Researcher: Which surface of the target, a DUF6221 family protein from Rhodococcus jostii, does this antibody Fv cover?

Target: MNARDRRNDPPSIIEFLAARIDEDEADATTACAEESPHWLHHIDAGLVRPDTWCLNNGLHEWVADCLTDAGPHIARHDPARTLREVTAKRTILNEYRNLTQTIARDREKNPWFVDDDTYAAEAALRKVVTALAAVYADHPDYDQSWG

Starting design: VH: QVQLVQSGAEVKKPGSSVKVSCKASGYSIRFMDIHWVRQAPGQGLEWIGYIFLYLGLIEYNQKFKDKATITADESTNTAYMELSSLRSEDTAVYYCARINVLYGYWGQGTLVTVSS VL: DIQMTQSPSTLSASVGDRVTITCSASSSVELLHWYQQKPGKAPKLLIYTASKLASGVPARFSGSGSGTEFTLTISSLQPDDFATYYCHQLGSSPLTFGQGTKVEVK

Backbone model:
Amino acid sequence: MNARDRRNDPPSIIEFLAARIDEDEADATTACAEESPHWLHHIDAGLVRPDTWCLNNGLHEWVADCLTDAGPHIARHDPARTLREVTAKRTILNEYRNLTQTIARDREKNPWFVDDDTYAAEAALRKVVTALAAVYADHPDYDQSWG
Amino acid sequence: QVQLVQSGAEVKKPGSSVKVSCKASGYSIRFMDIHWVRQAPGQGLEWIGYIFLYLGLIEYNQKFKDKATITADESTNTAYMELSSLRSEDTAVYYCARINVLYGYWGQGTLVTVSS
Amino acid sequence: DIQMTQSPSTLSASVGDRVTITCSASSSVELLHWYQQKPGKAPKLLIYTASKLASGVPARFSGSGSGTEFTLTISSLQPDDFATYYCHQLGSSPLTFGQGTKVEVK
Repeated sequence: MNARDRRNDPPSIIEFLAARIDEDEADATTACAEESPHWLHHIDAGLVRPDTWCLNNGLHEWVADCLTDAGPHIARHDPARTLREVTAKRTILNEYRNLTQTIARDREKNPWFVDDDTYAAEAALRKVVTALAAVYADHPDYDQSWG
Repeated sequence: QVQLVQSGAEVKKPGSSVKVSCKASGYSIRFMDIHWVRQAPGQGLEWIGYIFLYLGLIEYNQKFKDKATITADESTNTAYMELSSLRSEDTAVYYCARINVLYGYWGQGTLVTVSS
Repeated sequence: DIQMTQSPSTLSASVGDRVTITCSASSSVELLHWYQQKPGKAPKLLIYTASKLASGVPARFSGSGSGTEFTLTISSLQPDDFATYYCHQLGSSPLTFGQGTKVEVK
């Protein structure tokens, strides 16, 4: 089967979520490539900046110049926090992926090798992965039948 | 502790049908492999088929494919087996059983007698 | 279909005897269970996966074997052990049972 024929297959929930997590990681990494990943909001100035004021070519650089009410939200969702969220989501996804792969291998040997508790665990993790995928429900590849 | 409790004995005429129930308690039938096995008087054990709701699987021994229909109802935690076109050689004790790599728990059995 | 053949079909024994029942499969089997059945009762699991003792089963029962040859042993037969014994393969559909071995009082 050549790769071209598989290009048009819709992604599984695992493939979808992995791709969205990778995108979040890339964006966060880019946002702090030259600067601290920790952001602060200066209430008095209405500005968001890295916690180390980084000088690009000798000038003060701001992350955002924003209305006062948005600053705390922007600063709270800094690259450091995003990368911690990525780690958590990826850990959960990997647990689910590993369990589905184990079930598939054991069933290939014998349909009755997998016990009831293992299937119940898979069902529970599927619900968790489904909830995580809904964070990205605005993405065009999101499958509404998941949620 | 998981228990399987079957419906009571049946006496049937040839050509009729019977539906045997198997109520599970202690665990959800959704995740149980529920098998049906028969034992004719003085004979050994024959596998009829099984149902596994979680994966939507139903499988029959080819010998019983046109004789038995296996279903289950998650809301009542009960599995069923219906036997059609009964003949005198269908007289047997019919068991439901939870069978997998770790388990072999059987219901008490249901005697189905088909009078000639 | 995997055919399971038990030997012997009937065995006369006395309390205290060592009893050995064999089960031969027509092709290799990875999952095999042993059951005890008394008249008018459902089969009771004794041994799962060829060699593991089921919960609540006395230590005098043991199972061994792999591939196509399996053995159930009762080290010292007790009055409660007079029953029919079945082997049961789960390795291939349809699931199949041995024809049974009746252990009766001598």

Modeller: A helix and loop stretch offering aromatic Trp112, Phe113 and Tyr119 alongside acidic Asp115, Asp116 and Asp117. Binder residues are labelled HC (heavy chain) or LC (light chain), numbered sequentially along each; unlabelled residues are the target's. Plausible as they may be, all structures and outcomes here are computed, not measured.

Researcher: In the first trial, how would HC N100T fare against the starting design?

Modeller: Likely better, so it becomes the parent sequence. HC Asn100, in CDR-H3, hydrogen-bonds to Asp116; threonine instead rests against Val114. The pose shifts, letting HC Tyr27 bond to Asp116 and HC Asp33 pair with Arg107. The gain may come from that rearrangement more than from threonine's own contact.

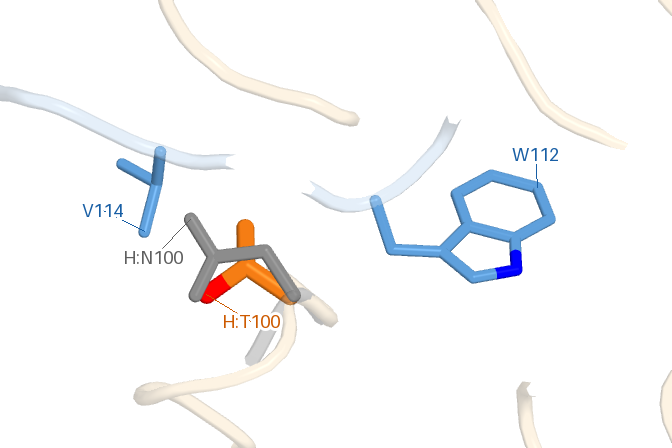
HC N100T near target Trp112 and Val114, with the old binder laid onto the new pose, the old side chain gray, the new one orange and target residues blue. These views use one predicted model apiece and draw its polar contacts as dashes; the discussion ignores those that don't recur across predictions.

Researcher: What does HC D33I do to the interaction?

Modeller: It is predicted to tighten it greatly, and is carried forward. This CDR-H1 position trades its Arg107 salt bridge for contact with Pro111 and Trp112. The pose moves again, and HC Phe31 leaves Tyr119 for Ala120 and Ala123. A hydrocarbon side chain probably suits those two rings better than a charge that prefers water.

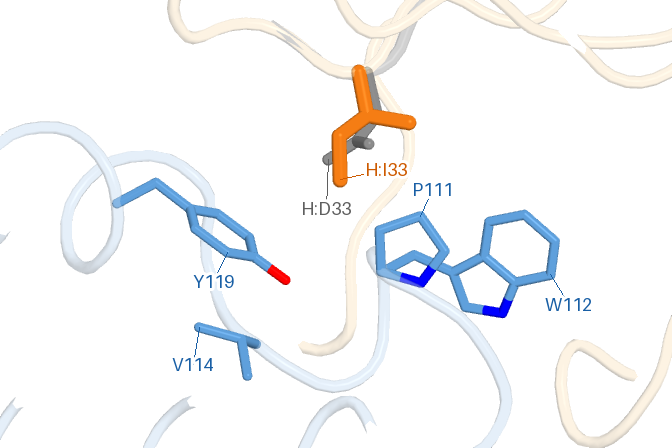
HC D33I with target Pro111, Trp112, Val114 and Tyr119, the old binder laid onto the new pose.

Researcher: Is HC T100N with HC Y103R better, worse or a tie?

Modeller: Better, by prediction, and both mutations are kept. HC Thr100 by now bonds to Asp115 and touches Asp116; the restored asparagine bonds to both and meets Trp112. HC Tyr103 only leans on Asp115, whereas arginine forms salt bridges with Asp115 and Asp117, though HC Arg98 loses its own to Asp117. Donors and positive charge plausibly suit this acidic patch, but neither mutation can be credited alone.

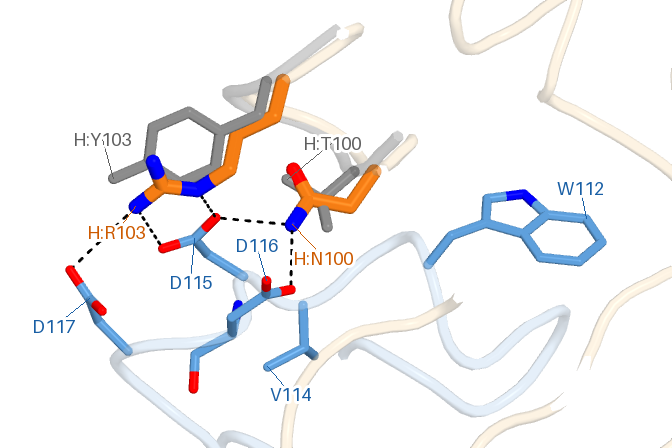
HC T100N and HC Y103R with target Trp112 and Val114 through Asp117.

Researcher: How would LC L90I compare with the parent sequence?

Modeller: Likely on par, so the parent stays. In CDR-L3, leucine and isoleucine both lie against Trp112 and bond to it through their backbone, so the change in branching seems to matter little.

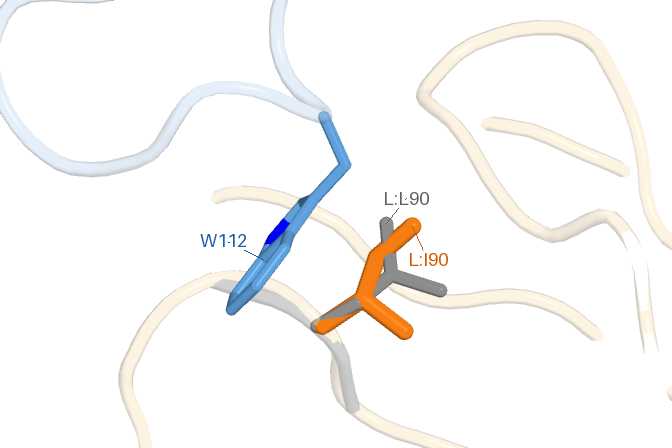
LC L90I beside target Trp112.

Researcher: What does HC V101Y do?

Modeller: Nothing notable; the modelled interaction holds, and valine stays. Both residues make a backbone-to-backbone hydrogen bond with Trp112 and contact Phe113 and Val114. Tyrosine also reaches Asp115, but HC Asn100 loses some contact there, perhaps an even trade.

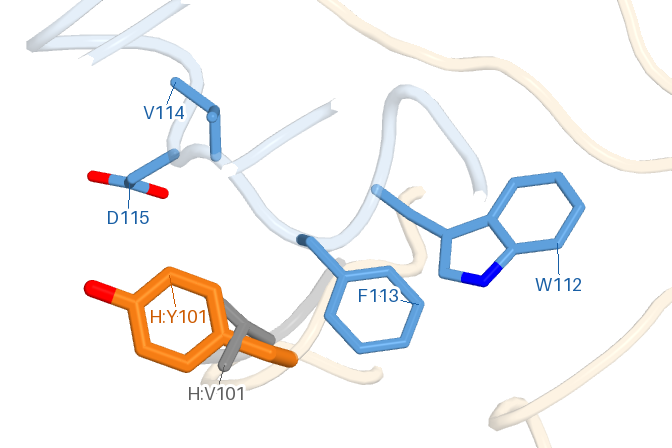
HC V101Y with target Trp112, Phe113, Val114 and Asp115.

Researcher: Better, worse or a tie for LC L95S?

Modeller: A predicted tie, and it is not adopted. The CDR-L3 leucine touches Trp112, while the small serine has no steady target contact. HC Trp47 now meets Trp112, which may compensate.

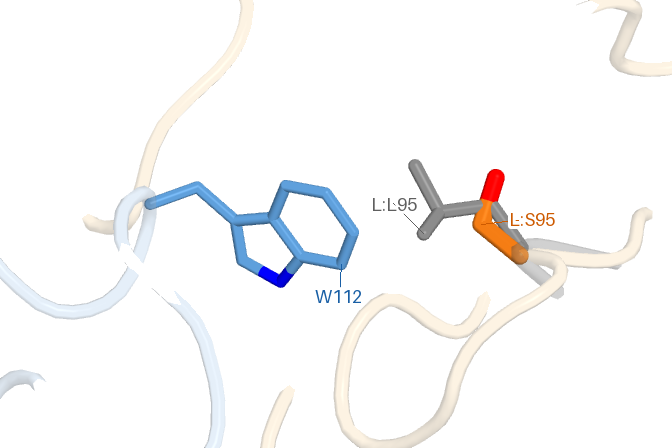
LC L95S near target Trp112.

Researcher: Were the binder to carry HC L55I and HC N100H, how would it fare?

Modeller: Likely far worse, so both are dropped. In CDR-H2, HC Ile55 keeps leucine's contacts with Arg107 and Tyr119. HC His100 stays against Trp112 and Asp115 and touches Asp116, but lacks asparagine's hydrogen bonds to those aspartates, and HC Val101 loses Val114. The bulkier ring is the suspect, though this trial cannot separate the mutations.

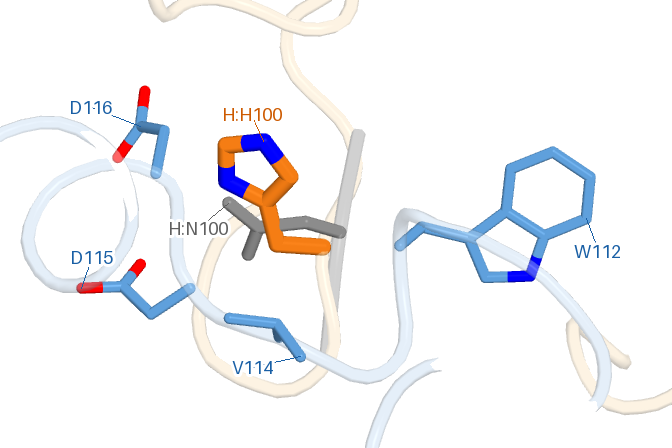
HC N100H with target Trp112, Val114, Asp115 and Asp116.

Researcher: What does HC R98H do to the interaction?

Modeller: It is expected to hold, and the parent is unchanged. The CDR-H3 arginine's salt bridge with Asp116 becomes a hydrogen bond and close contact. HC Arg103 switches from Asp115 to Asp116, possibly covering for the missing charge, while HC Asn100 loses its bond to Asp115.

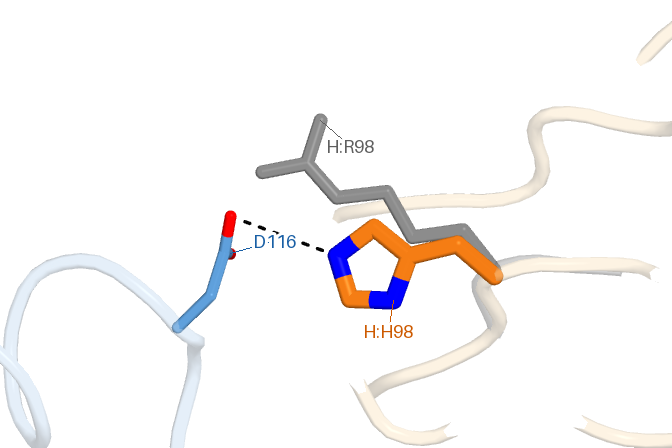
HC R98H beside target Asp116.

Researcher: And HC N100D: better, worse or a tie?

Modeller: Worse, as computed, so asparagine stays. Aspartate still contacts Trp112 and Asp115 and bonds to Asp116's backbone, but loses the Asp115 hydrogen bond and puts negative charge near Asp116. With shape nearly unchanged, repulsion and the loss of the amide donor are the likely costs.

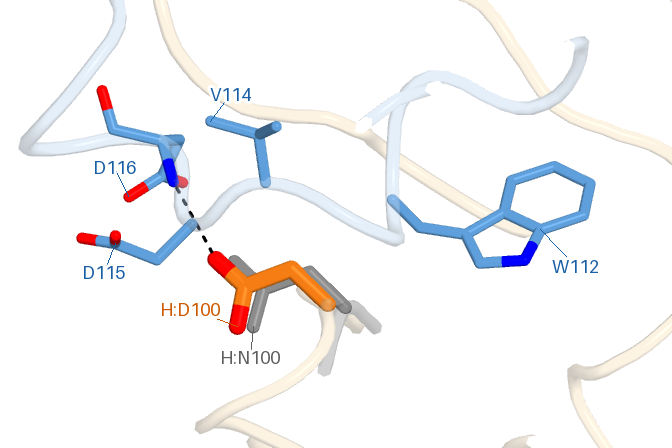
HC N100D with target Trp112, Val114, Asp115 and Asp116.

Researcher: How would HC L55V with LC S93A fare?

Modeller: Likely level with the parent sequence, which stays. The shorter HC Val55 loses Tyr119 and only grazes Arg107. LC position 93, in CDR-L3, just brushes Asn110 and Trp112 as either serine or alanine. These contacts appear peripheral.

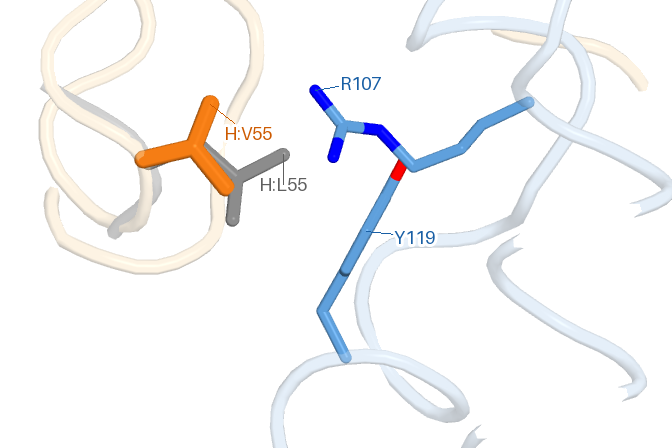
HC L55V near target Arg107 and Tyr119.

Researcher: What does HC Y27F do?

Modeller: Nothing notable in the prediction, so tyrosine remains. This CDR-H1 ring keeps touching Asp116, but without the hydroxyl its hydrogen bonds to Asp117 and to both aspartates' backbones disappear. LC Ser93 settles against Trp112. The contacts don't clearly explain why the loss costs so little.

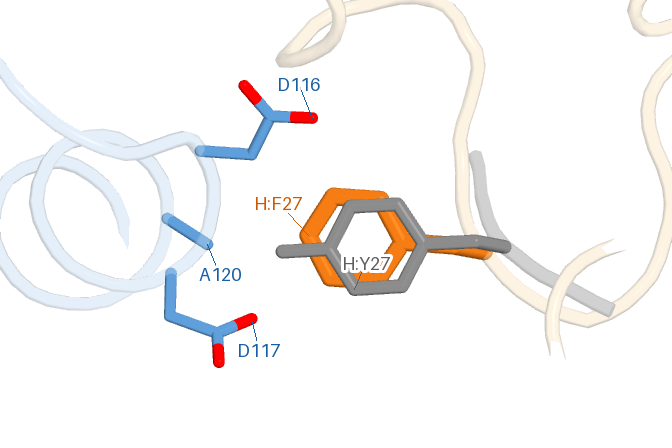
HC Y27F with target Asp116, Asp117 and Ala120.

Researcher: Is LC S92R better, worse or a tie?

Modeller: A computed tie, and it is left out. Serine and arginine alike make only glancing contact with Asn110 from CDR-L3. The added charge finds no acidic partner, which probably explains the indifference.

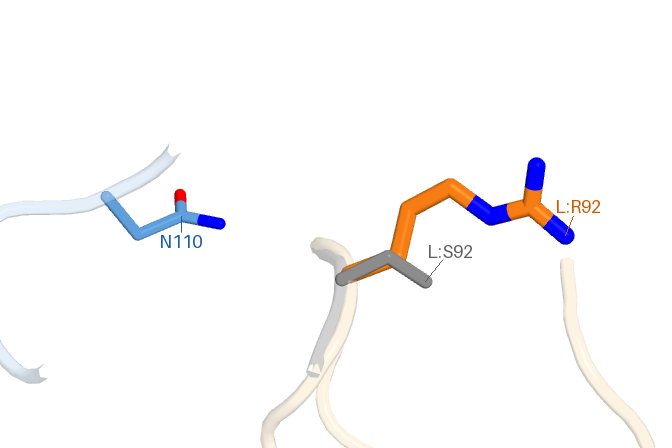
LC S92R near target Asn110.

Researcher: How would HC L55I fare alone?

Modeller: Likely on par, leaving the parent in place. Isoleucine meets Arg107 and Tyr119 as leucine does. That points to HC N100H as the cause of the earlier pair's large predicted loss.

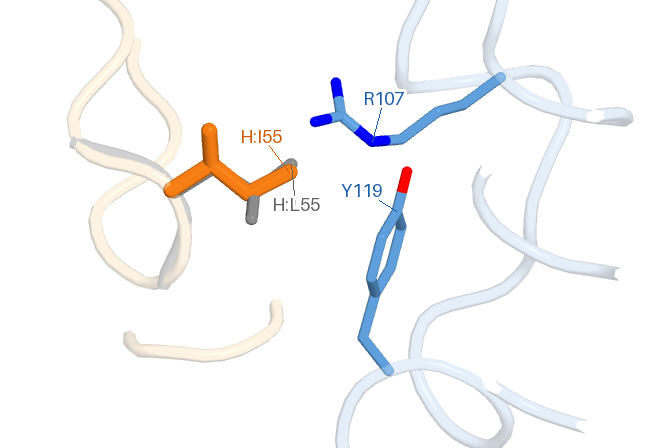
HC L55I with target Arg107 and Tyr119.

Researcher: What do HC F31L and LC L90Q do together?

Modeller: They are predicted to loosen the interaction greatly, and neither is kept. In the parent, HC Phe31 lies across Tyr119, Ala120 and Ala123, and LC Leu90 sits against Trp112. The variant has no reliable modelled arrangement, so its contacts are unknown. Losing the aromatic ring, placing a polar amide by Trp112, or both could be responsible.

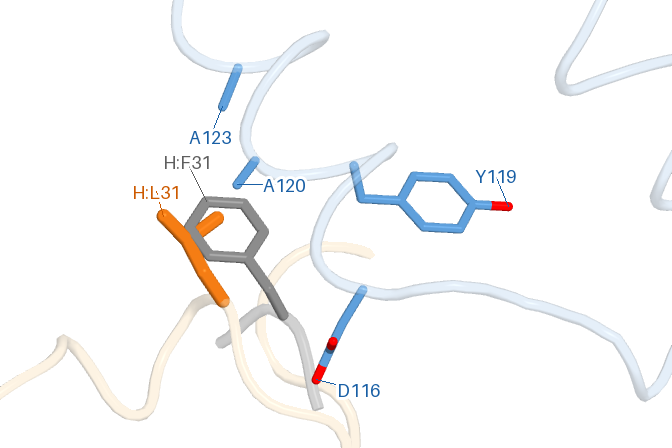
HC F31L with target Asp116, Tyr119, Ala120 and Ala123.

Researcher: Which design is best overall?

Modeller: The one from the third trial, differing from the start by HC D33I and HC Y103R. It is predicted to bind far better than the start, with moderate confidence in its interface.

Final design: VH: QVQLVQSGAEVKKPGSSVKVSCKASGYSIRFMIIHWVRQAPGQGLEWIGYIFLYLGLIEYNQKFKDKATITADESTNTAYMELSSLRSEDTAVYYCARINVLRGYWGQGTLVTVSS VL: DIQMTQSPSTLSASVGDRVTITCSASSSVELLHWYQQKPGKAPKLLIYTASKLASGVPARFSGSGSGTEFTLTISSLQPDDFATYYCHQLGSSPLTFGQGTKVEVK

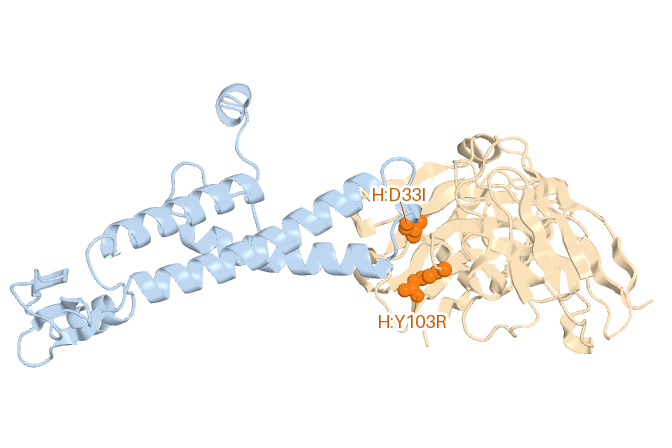
The whole final complex, target pale blue and binder pale orange, with side chains that differ from the start as orange spheres.

Researcher: What does this target want from a binder?

Modeller: The predictions favor nonpolar cover for Pro111 and Trp112, above all HC Ile33 in place of aspartate, with HC Tyr50 and a leucine or isoleucine at LC 90 also meeting Trp112. At Asp115 through Asp117, they favor a compact, neutral hydrogen-bonding residue at HC 100 with positive charge nearby, as in HC Asn100 with HC Arg103. Aspartate at HC 100 is best avoided, and probably histidine too. HC Phe31 and LC Leu90 are safest retained, since replacing them together with leucine and glutamine is strongly disfavored. HC 27, 55, 98 and 101 and LC 92, 93 and 95 tolerate the substitutions tried, without predicted gain.